# Mutating a minibinder against holo-[acyl-carrier-protein] synthase

The target was holo-[acyl-carrier-protein] synthase from Anoxynatronum.

Target sequence: MIIAIGVDIVEISRIQRAMEKSPRFLERILRSSEIKRLMDKGLPVSSAAGYFAAKEAVSKVLGTGIGKIAWHEIEICHDDAGAPGVTLFGSARQIADRKGIDQILVSISHDRCSAIATALGQKMDTRG

Starting binder sequence: MPEATLYVYVDVEKNENSEEKLREVDEVVQEVVKEFGGKVREYRAESEDGMFVEYFISGDAEHVLEVAERLVERLIEVFRKYRSQ

All structures and effects on binding described here came from computational prediction, and none was measured in a laboratory.

## 1. Y9K

The binder mutation Y9K improved predicted binding. Position 9 lay in the binder's first strand, where its backbone hydrogen-bonded to target V7 and I9 and the tyrosine rested against target D8 and K60. Lysine kept the backbone bonds and the K60 contact, and it added a salt bridge to target E56. That charge pairing probably explained the gain, which came even though binder R83 now sat near the similarly charged target R112. This variant became the working design.

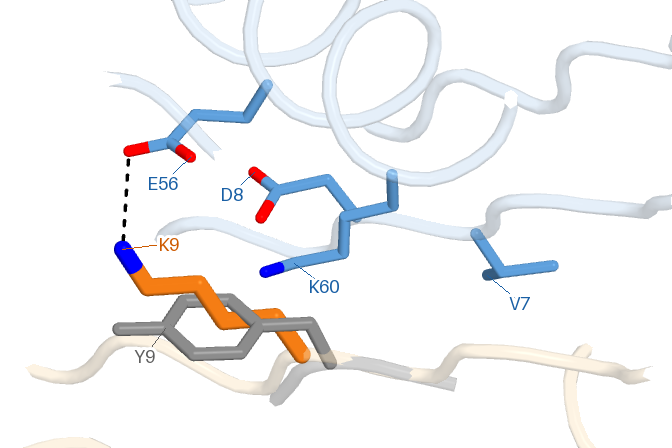
Y9K beside target V7, D8, E56 and K60, with the old side chain in gray, the new one in orange and the target's residues in blue. Here and below, any dashes link polar atoms that lie close in one sampled model; a bond that most other predictions lack is treated as absent in the text.

## 2. I76V

Predicted binding was essentially unchanged by I76V, in the binder's second helix. Isoleucine and valine both lay against target I116. Valine is also branched and nonpolar but has one carbon fewer, and this contact apparently did not need the extra carbon. The working design kept I76.

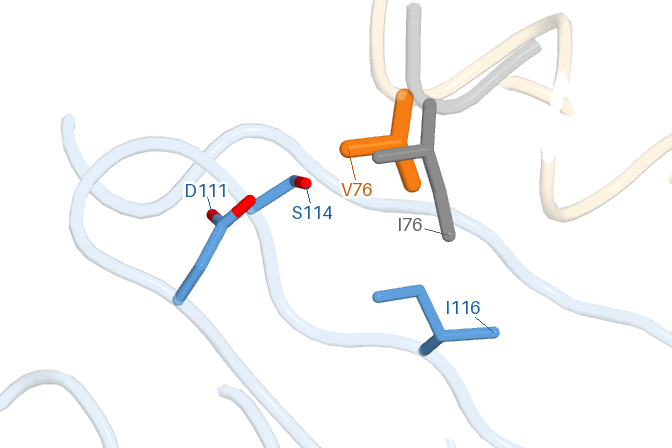
I76V with target D111, S114 and I116.

## 3. L65V

With L65V, predicted binding stayed about the same. Leucine at this position in the second helix touched target I5, and the shorter valine still reached it. Either nonpolar side chain seemed adequate, and the mutation was not carried forward.

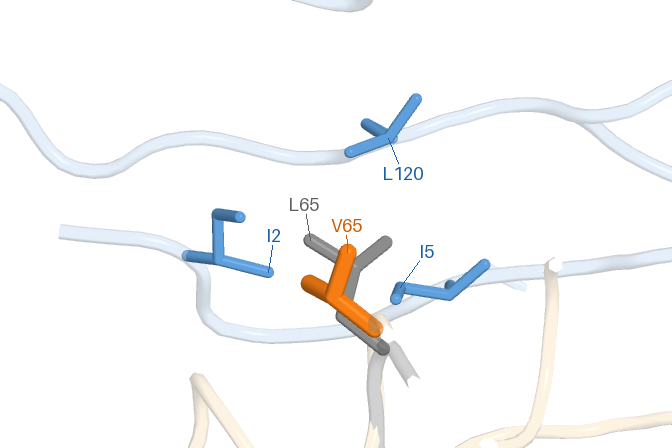
L65V near target I2, I5 and L120.

## 4. E13Y + E48D + V72W

The combination E13Y + E48D + V72W greatly reduced predicted binding. In the first strand, binder E13 had formed a hydrogen bond to target S13 and a salt bridge to target R17. Tyrosine lost both, although it kept the backbone's bond to target E11. Binder loop position 48 had no lasting target contact with either side chain.

In the second helix, W72 met target I116 as valine had, but binder I76 lost its own contact there, perhaps displaced by the large ring. Lost polar bonds and crowding were both plausible causes, and this discarded variant could not separate them.

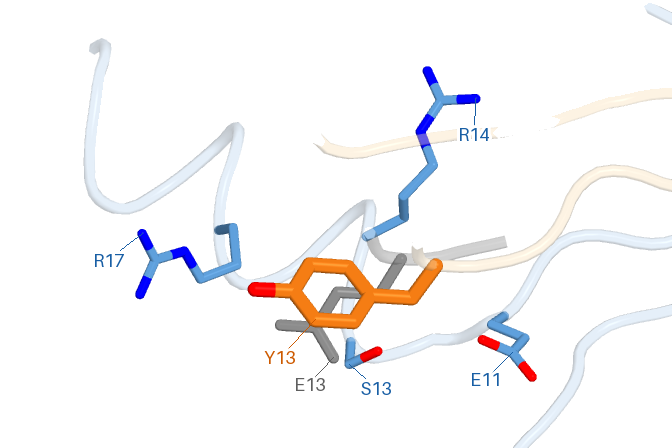
E13Y among target E11, S13, R14 and R17.

## 5. D49E

D49E left predicted binding much as it was. The aspartate, in a binder loop, had leaned on target K21, whereas the longer glutamate only grazed target R14 and K21. Both placed a negative charge near a basic patch, which may have mattered more than the exact fit. The working design retained D49.

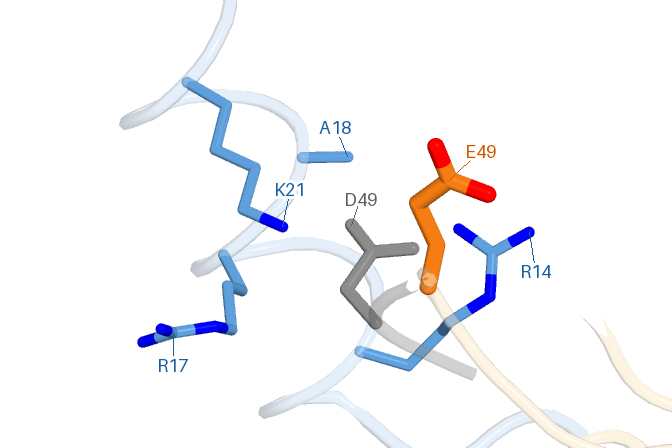
D49E with target R14, R17, A18 and K21.

## 6. D11W

D11W, in the first strand, made no appreciable difference to predicted binding. The aspartate's salt bridge to target R14 disappeared, but tryptophan spread over target V10, E11 and R14 while the backbone stayed paired with target I9 and E11.

Elsewhere, binder V10 and A68 gained nonpolar contacts, binder R80 lost its salt bridge to target D111, and binder K9 came near the positive target R14. Added packing may have offset the poorer charge interactions. The mutation was not kept.

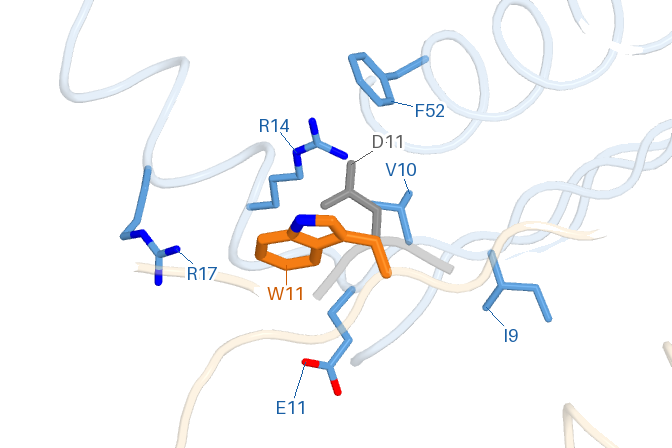
D11W with target I9, V10, E11, R14, R17 and F52.

## 7. V8D + K9R + E48R

Predicted binding fell sharply with V8D + K9R + E48R. Binder V8, in the first strand, had nestled against target V7, while aspartate hardly reached target V7 and I9. A charge beside such nonpolar residues is usually costly because it sheds water without finding a partner.

Binder R9 formed salt bridges to target D8 and E56 but also approached the positive target R14 and K60, and binder D11 came near the negative target D8. Binder position 48 still made no stable contact. The misplaced aspartate and the repulsions could each have contributed, and the variant was dropped.

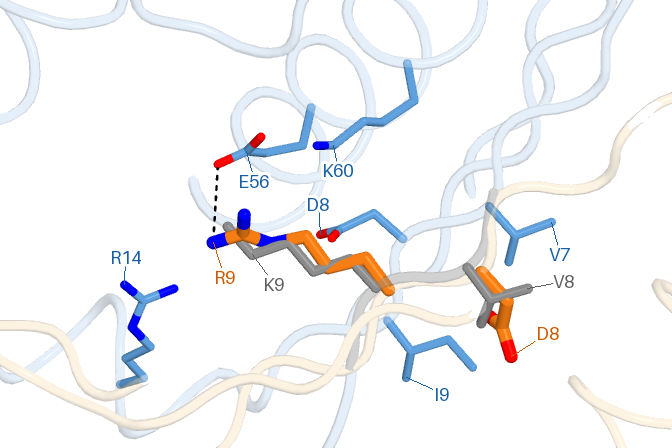
K9R and V8D with target V7, D8, I9, R14, E56 and K60.

## 8. D11A + D49K + L65V

Together, D11A + D49K + L65V caused a large reduction in predicted binding. Alanine at binder position 11 lost the salt bridge to target R14, the contact with target V10 and the backbone pairing with target E11. Binder K49 gave up the contact with target K21 and brought a positive charge to the fringe of target R14. Binder V65 still touched target I5.

Since L65V alone had been neutral, suspicion fell on the other two mutations. Unlike tryptophan, alanine offered little surface to make up for the missing salt bridge. None of the three was retained.

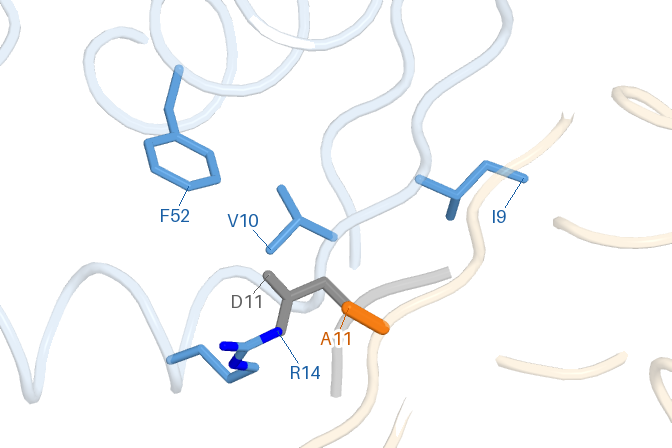
D11A beside target I9, V10, R14 and F52.

## 9. F79M

Predicted binding was improved by F79M, near the end of the second helix. Phenylalanine had contacted target I9 and E11, while methionine contacted only E11. Farther away, binder T5 gained a backbone hydrogen bond to target I3, extending the strand pairing. The flexible methionine may have let the binder settle more favorably, though the local contacts alone did not explain the gain. F79M joined Y9K in the working design.

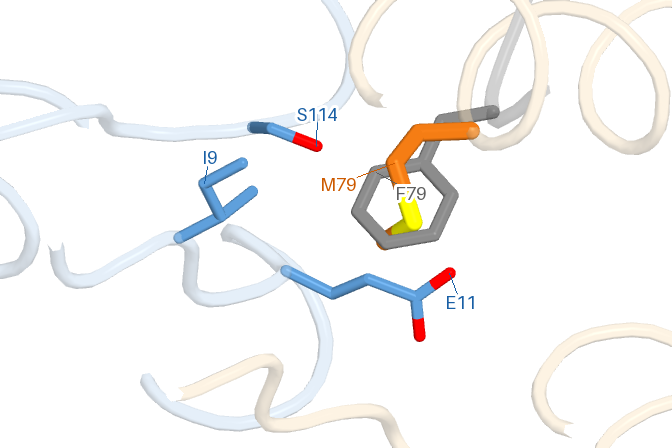
F79M with target I9, E11 and S114.

## 10. K21Q

For K21Q, in the binder's first helix, predicted binding was about unchanged. The lysine's salt bridge to target E11 became a hydrogen bond from glutamine. A neutral polar partner therefore appeared sufficient for this target glutamate. The working design kept its lysine.

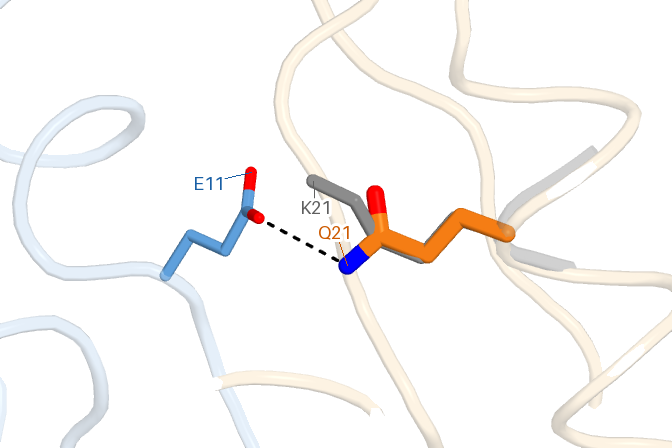
Binder mutation K21Q beside target E11.

## 11. Y7F + K21Q + A61E

Y7F + K21Q + A61E had little net effect on predicted binding. In the first strand, phenylalanine preserved the tyrosine's backbone bonds to target I5 and V7 and its contact with target K60. Binder Q21 again hydrogen-bonded to target E11. In the second helix, E61 lay against target I2, which alanine had only brushed. That closer contact brought no evident benefit, and the variant was set aside.

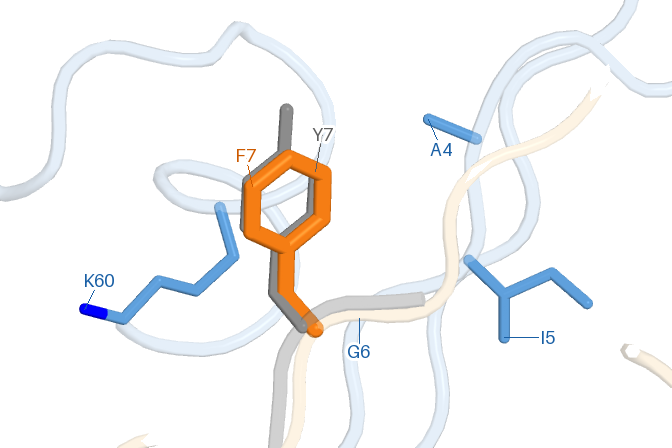
Y7F with target A4, I5, G6 and K60.

## 12. Y7F

On its own, Y7F left predicted binding essentially unchanged. The backbone still paired with target I5 and V7, and the ring still met target K60. The two side chains differ only by a hydroxyl group, so that group seemed to contribute little. Y7 remained in the working design.

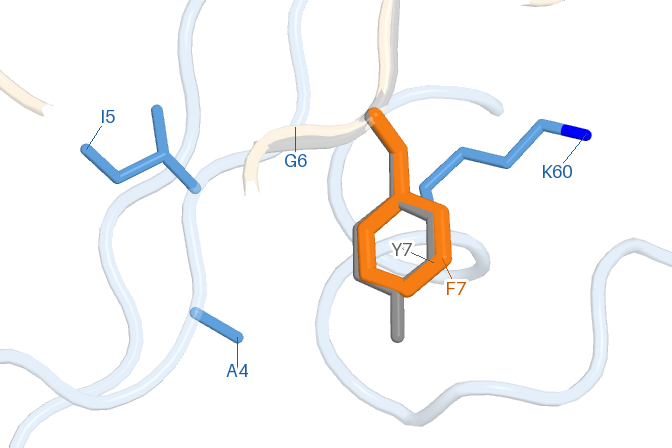
Y7F near target A4, I5, G6 and K60.

## 13. E13I + E54L + M79F

Predicted binding was strongly reduced by E13I + E54L + M79F. Binder I13 lay against target S13, R14 and R17 but could not reproduce the glutamate's hydrogen bond to S13 or salt bridge to R17. In the third strand, L54 likewise replaced a salt bridge to target K60 with simple contact. M79F undid an earlier improvement and shifted that position's contact from target E11 to I9.

Nonpolar side chains were probably poor substitutes for the acids facing these basic residues, but each mutation's share of the loss was unknown. The working design stayed as it was.

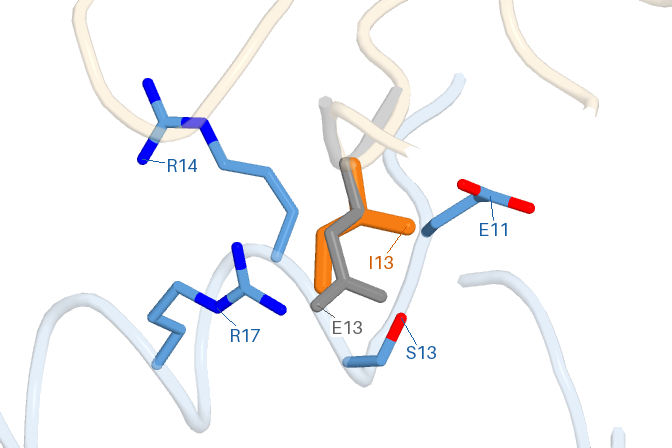
E13I among target E11, S13, R14 and R17.

## 14. M1G + G50A + R83A

The variant M1G + G50A + R83A showed improved predicted binding. Binder R83, in the loop after the second helix, had pressed against target R112 and C113, bringing two positive charges together. Alanine kept the C113 contact without that repulsion. In the third strand, A50 gained a contact with target R14 that glycine had lacked. Binder position 1 had no persistent contact before or after.

Charge relief and the added methyl group were both reasonable explanations, but neither was tested alone. All three mutations entered the working design.

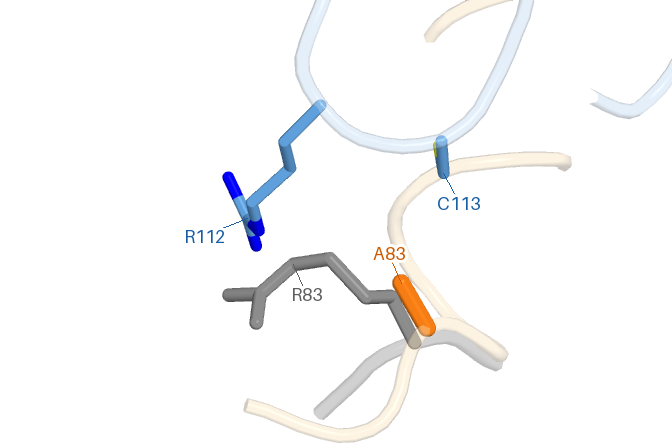
R83A beside target R112 and C113.

## 15. Y7F + V33A + A61E

Predicted binding held roughly steady with Y7F + V33A + A61E. In the updated working design, binder Y7 hydrogen-bonded to target K60, and phenylalanine lost this bond while keeping the ring contact. Binder E61 touched target M1 and I2 and hydrogen-bonded to the I2 backbone. Position 33, in the first helix, did not engage the target. The changes were either minor or offsetting, and none was adopted.

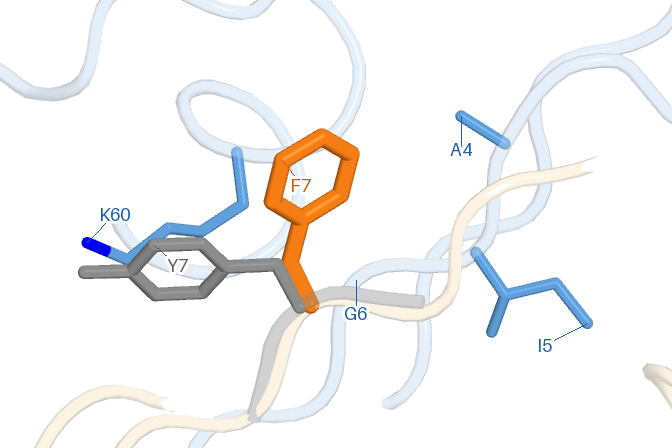
Y7F alongside target A4, I5, G6 and K60.

## 16. L71V

L71V produced no clear change in predicted binding. Although this position belonged to the binder's second helix, neither leucine nor valine made sustained contact with the target, which was consistent with the result. The working design kept L71.

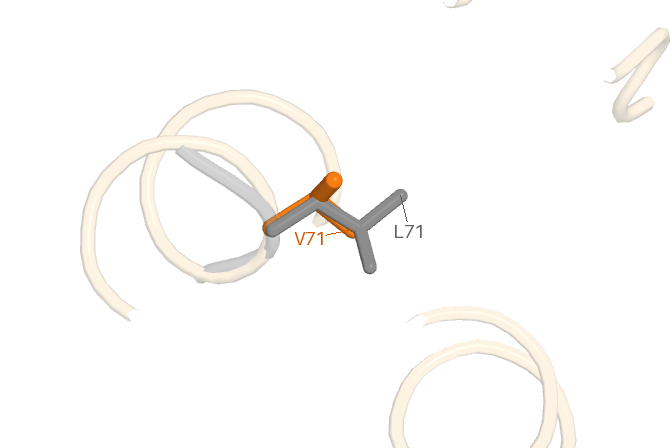
L71V, with no target residue close enough to be drawn.

## 17. Y7F

Made alone in the updated working design, Y7F again left predicted binding about the same. This time it removed the hydrogen bond to target K60, while the ring contact and backbone pairing persisted. The bond thus appeared dispensable, as can happen when water serves equally well as a partner. Tyrosine was retained.

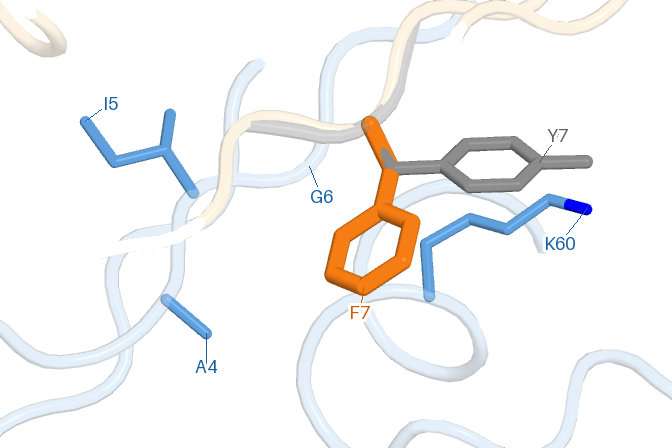
Y7F and the neighboring target residues A4, I5, G6 and K60.

## 18. L6W

L6W, in the first strand, reduced predicted binding. Tryptophan touched target I5 as leucine had, but the surrounding contacts changed. Binder T5 lost its backbone hydrogen bond to target I5, and binder L65 moved from target I5 to L120. The ring was probably too bulky for this site, disturbing both strand pairing and helix packing. The mutation was rejected.

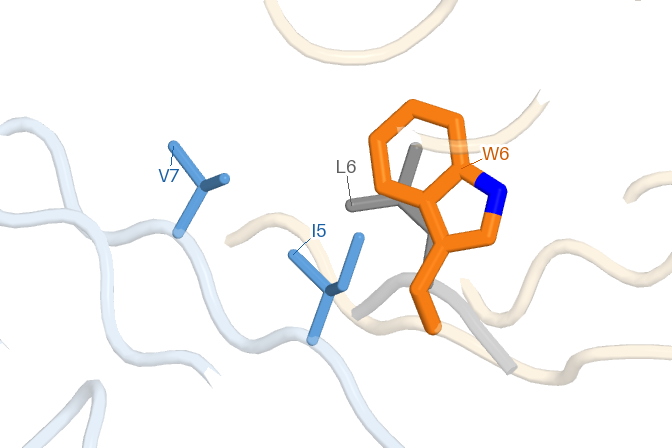
L6W with target I5 and V7.

## 19. E3L + Y7F + A61E

With E3L + Y7F + A61E, predicted binding was effectively unchanged. Binder E3, at the start of the first strand, had only skimmed target I2, and leucine made no regular contact. Binder F7 again lacked the hydrogen bond to target K60, while binder E61 met target M1 and I2 and bonded to the I2 backbone. As in the other variants containing A61E, the extra contact gave no net advantage, and the mutations were not kept.

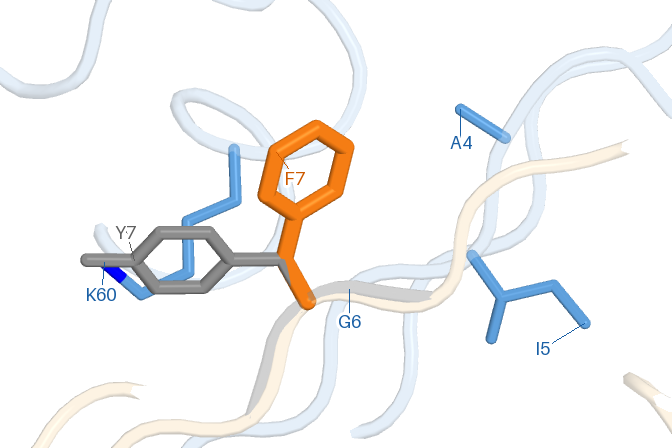
Y7F shown with target A4, I5, G6 and K60.

## The final design

The best design overall was variant 14, which carried M1G + Y9K + G50A + F79M + R83A relative to the start. Its predicted binding was greatly improved over that of the starting binder, and its interface was modelled with confidence.

Final binder sequence: GPEATLYVKVDVEKNENSEEKLREVDEVVQEVVKEFGGKVREYRAESEDAMFVEYFISGDAEHVLEVAERLVERLIEVMRKYASQ

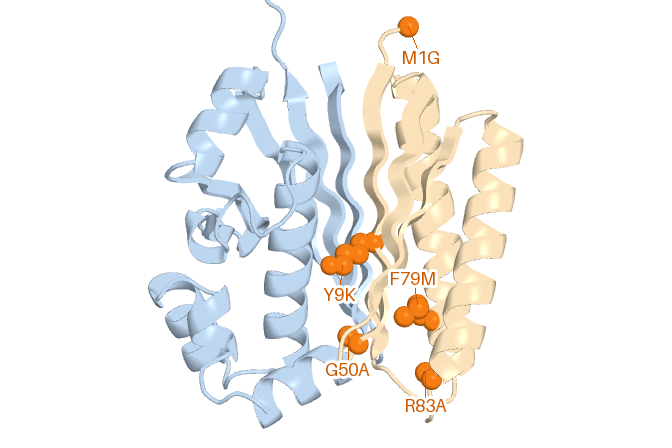
The whole final complex, with the target in pale blue, the binder in pale orange and the side chains that differ from the start as orange spheres.

## What this target wants from a binder

The predictions favored a binder strand paired with the target's strand from I3 to E11, through the backbones of binder positions 5, 7, 9 and 11. Beside it, moderately sized nonpolar side chains at binder L6, V8, L65, V72, L75 and I76 covered target I5, V7, I9 and I116. Methionine was preferred to phenylalanine at binder position 79, and either tyrosine or phenylalanine served at position 7.

Around this core, the predictions favored complementary charges: binder K9 opposite target E56, and binder D11, E13, E48 and D49 facing the basic patch of target R14, R17 and K21. Binder K21 and R80 paired with target E11 and D111. Some salt bridges were replaceable, since tryptophan at binder position 11 and glutamine at 21 were tolerated. Alanines at binder positions 50 and 83 were favored as part of a combined change.

The predictions argued against tryptophan at binder position 6. On the less direct evidence of combined mutations, they also argued against bulk at binder position 72, a charge at 8, loss of the glutamates at 13 and 54, alanine at 11, and positive side chains aimed at the target's basic patch or its R112.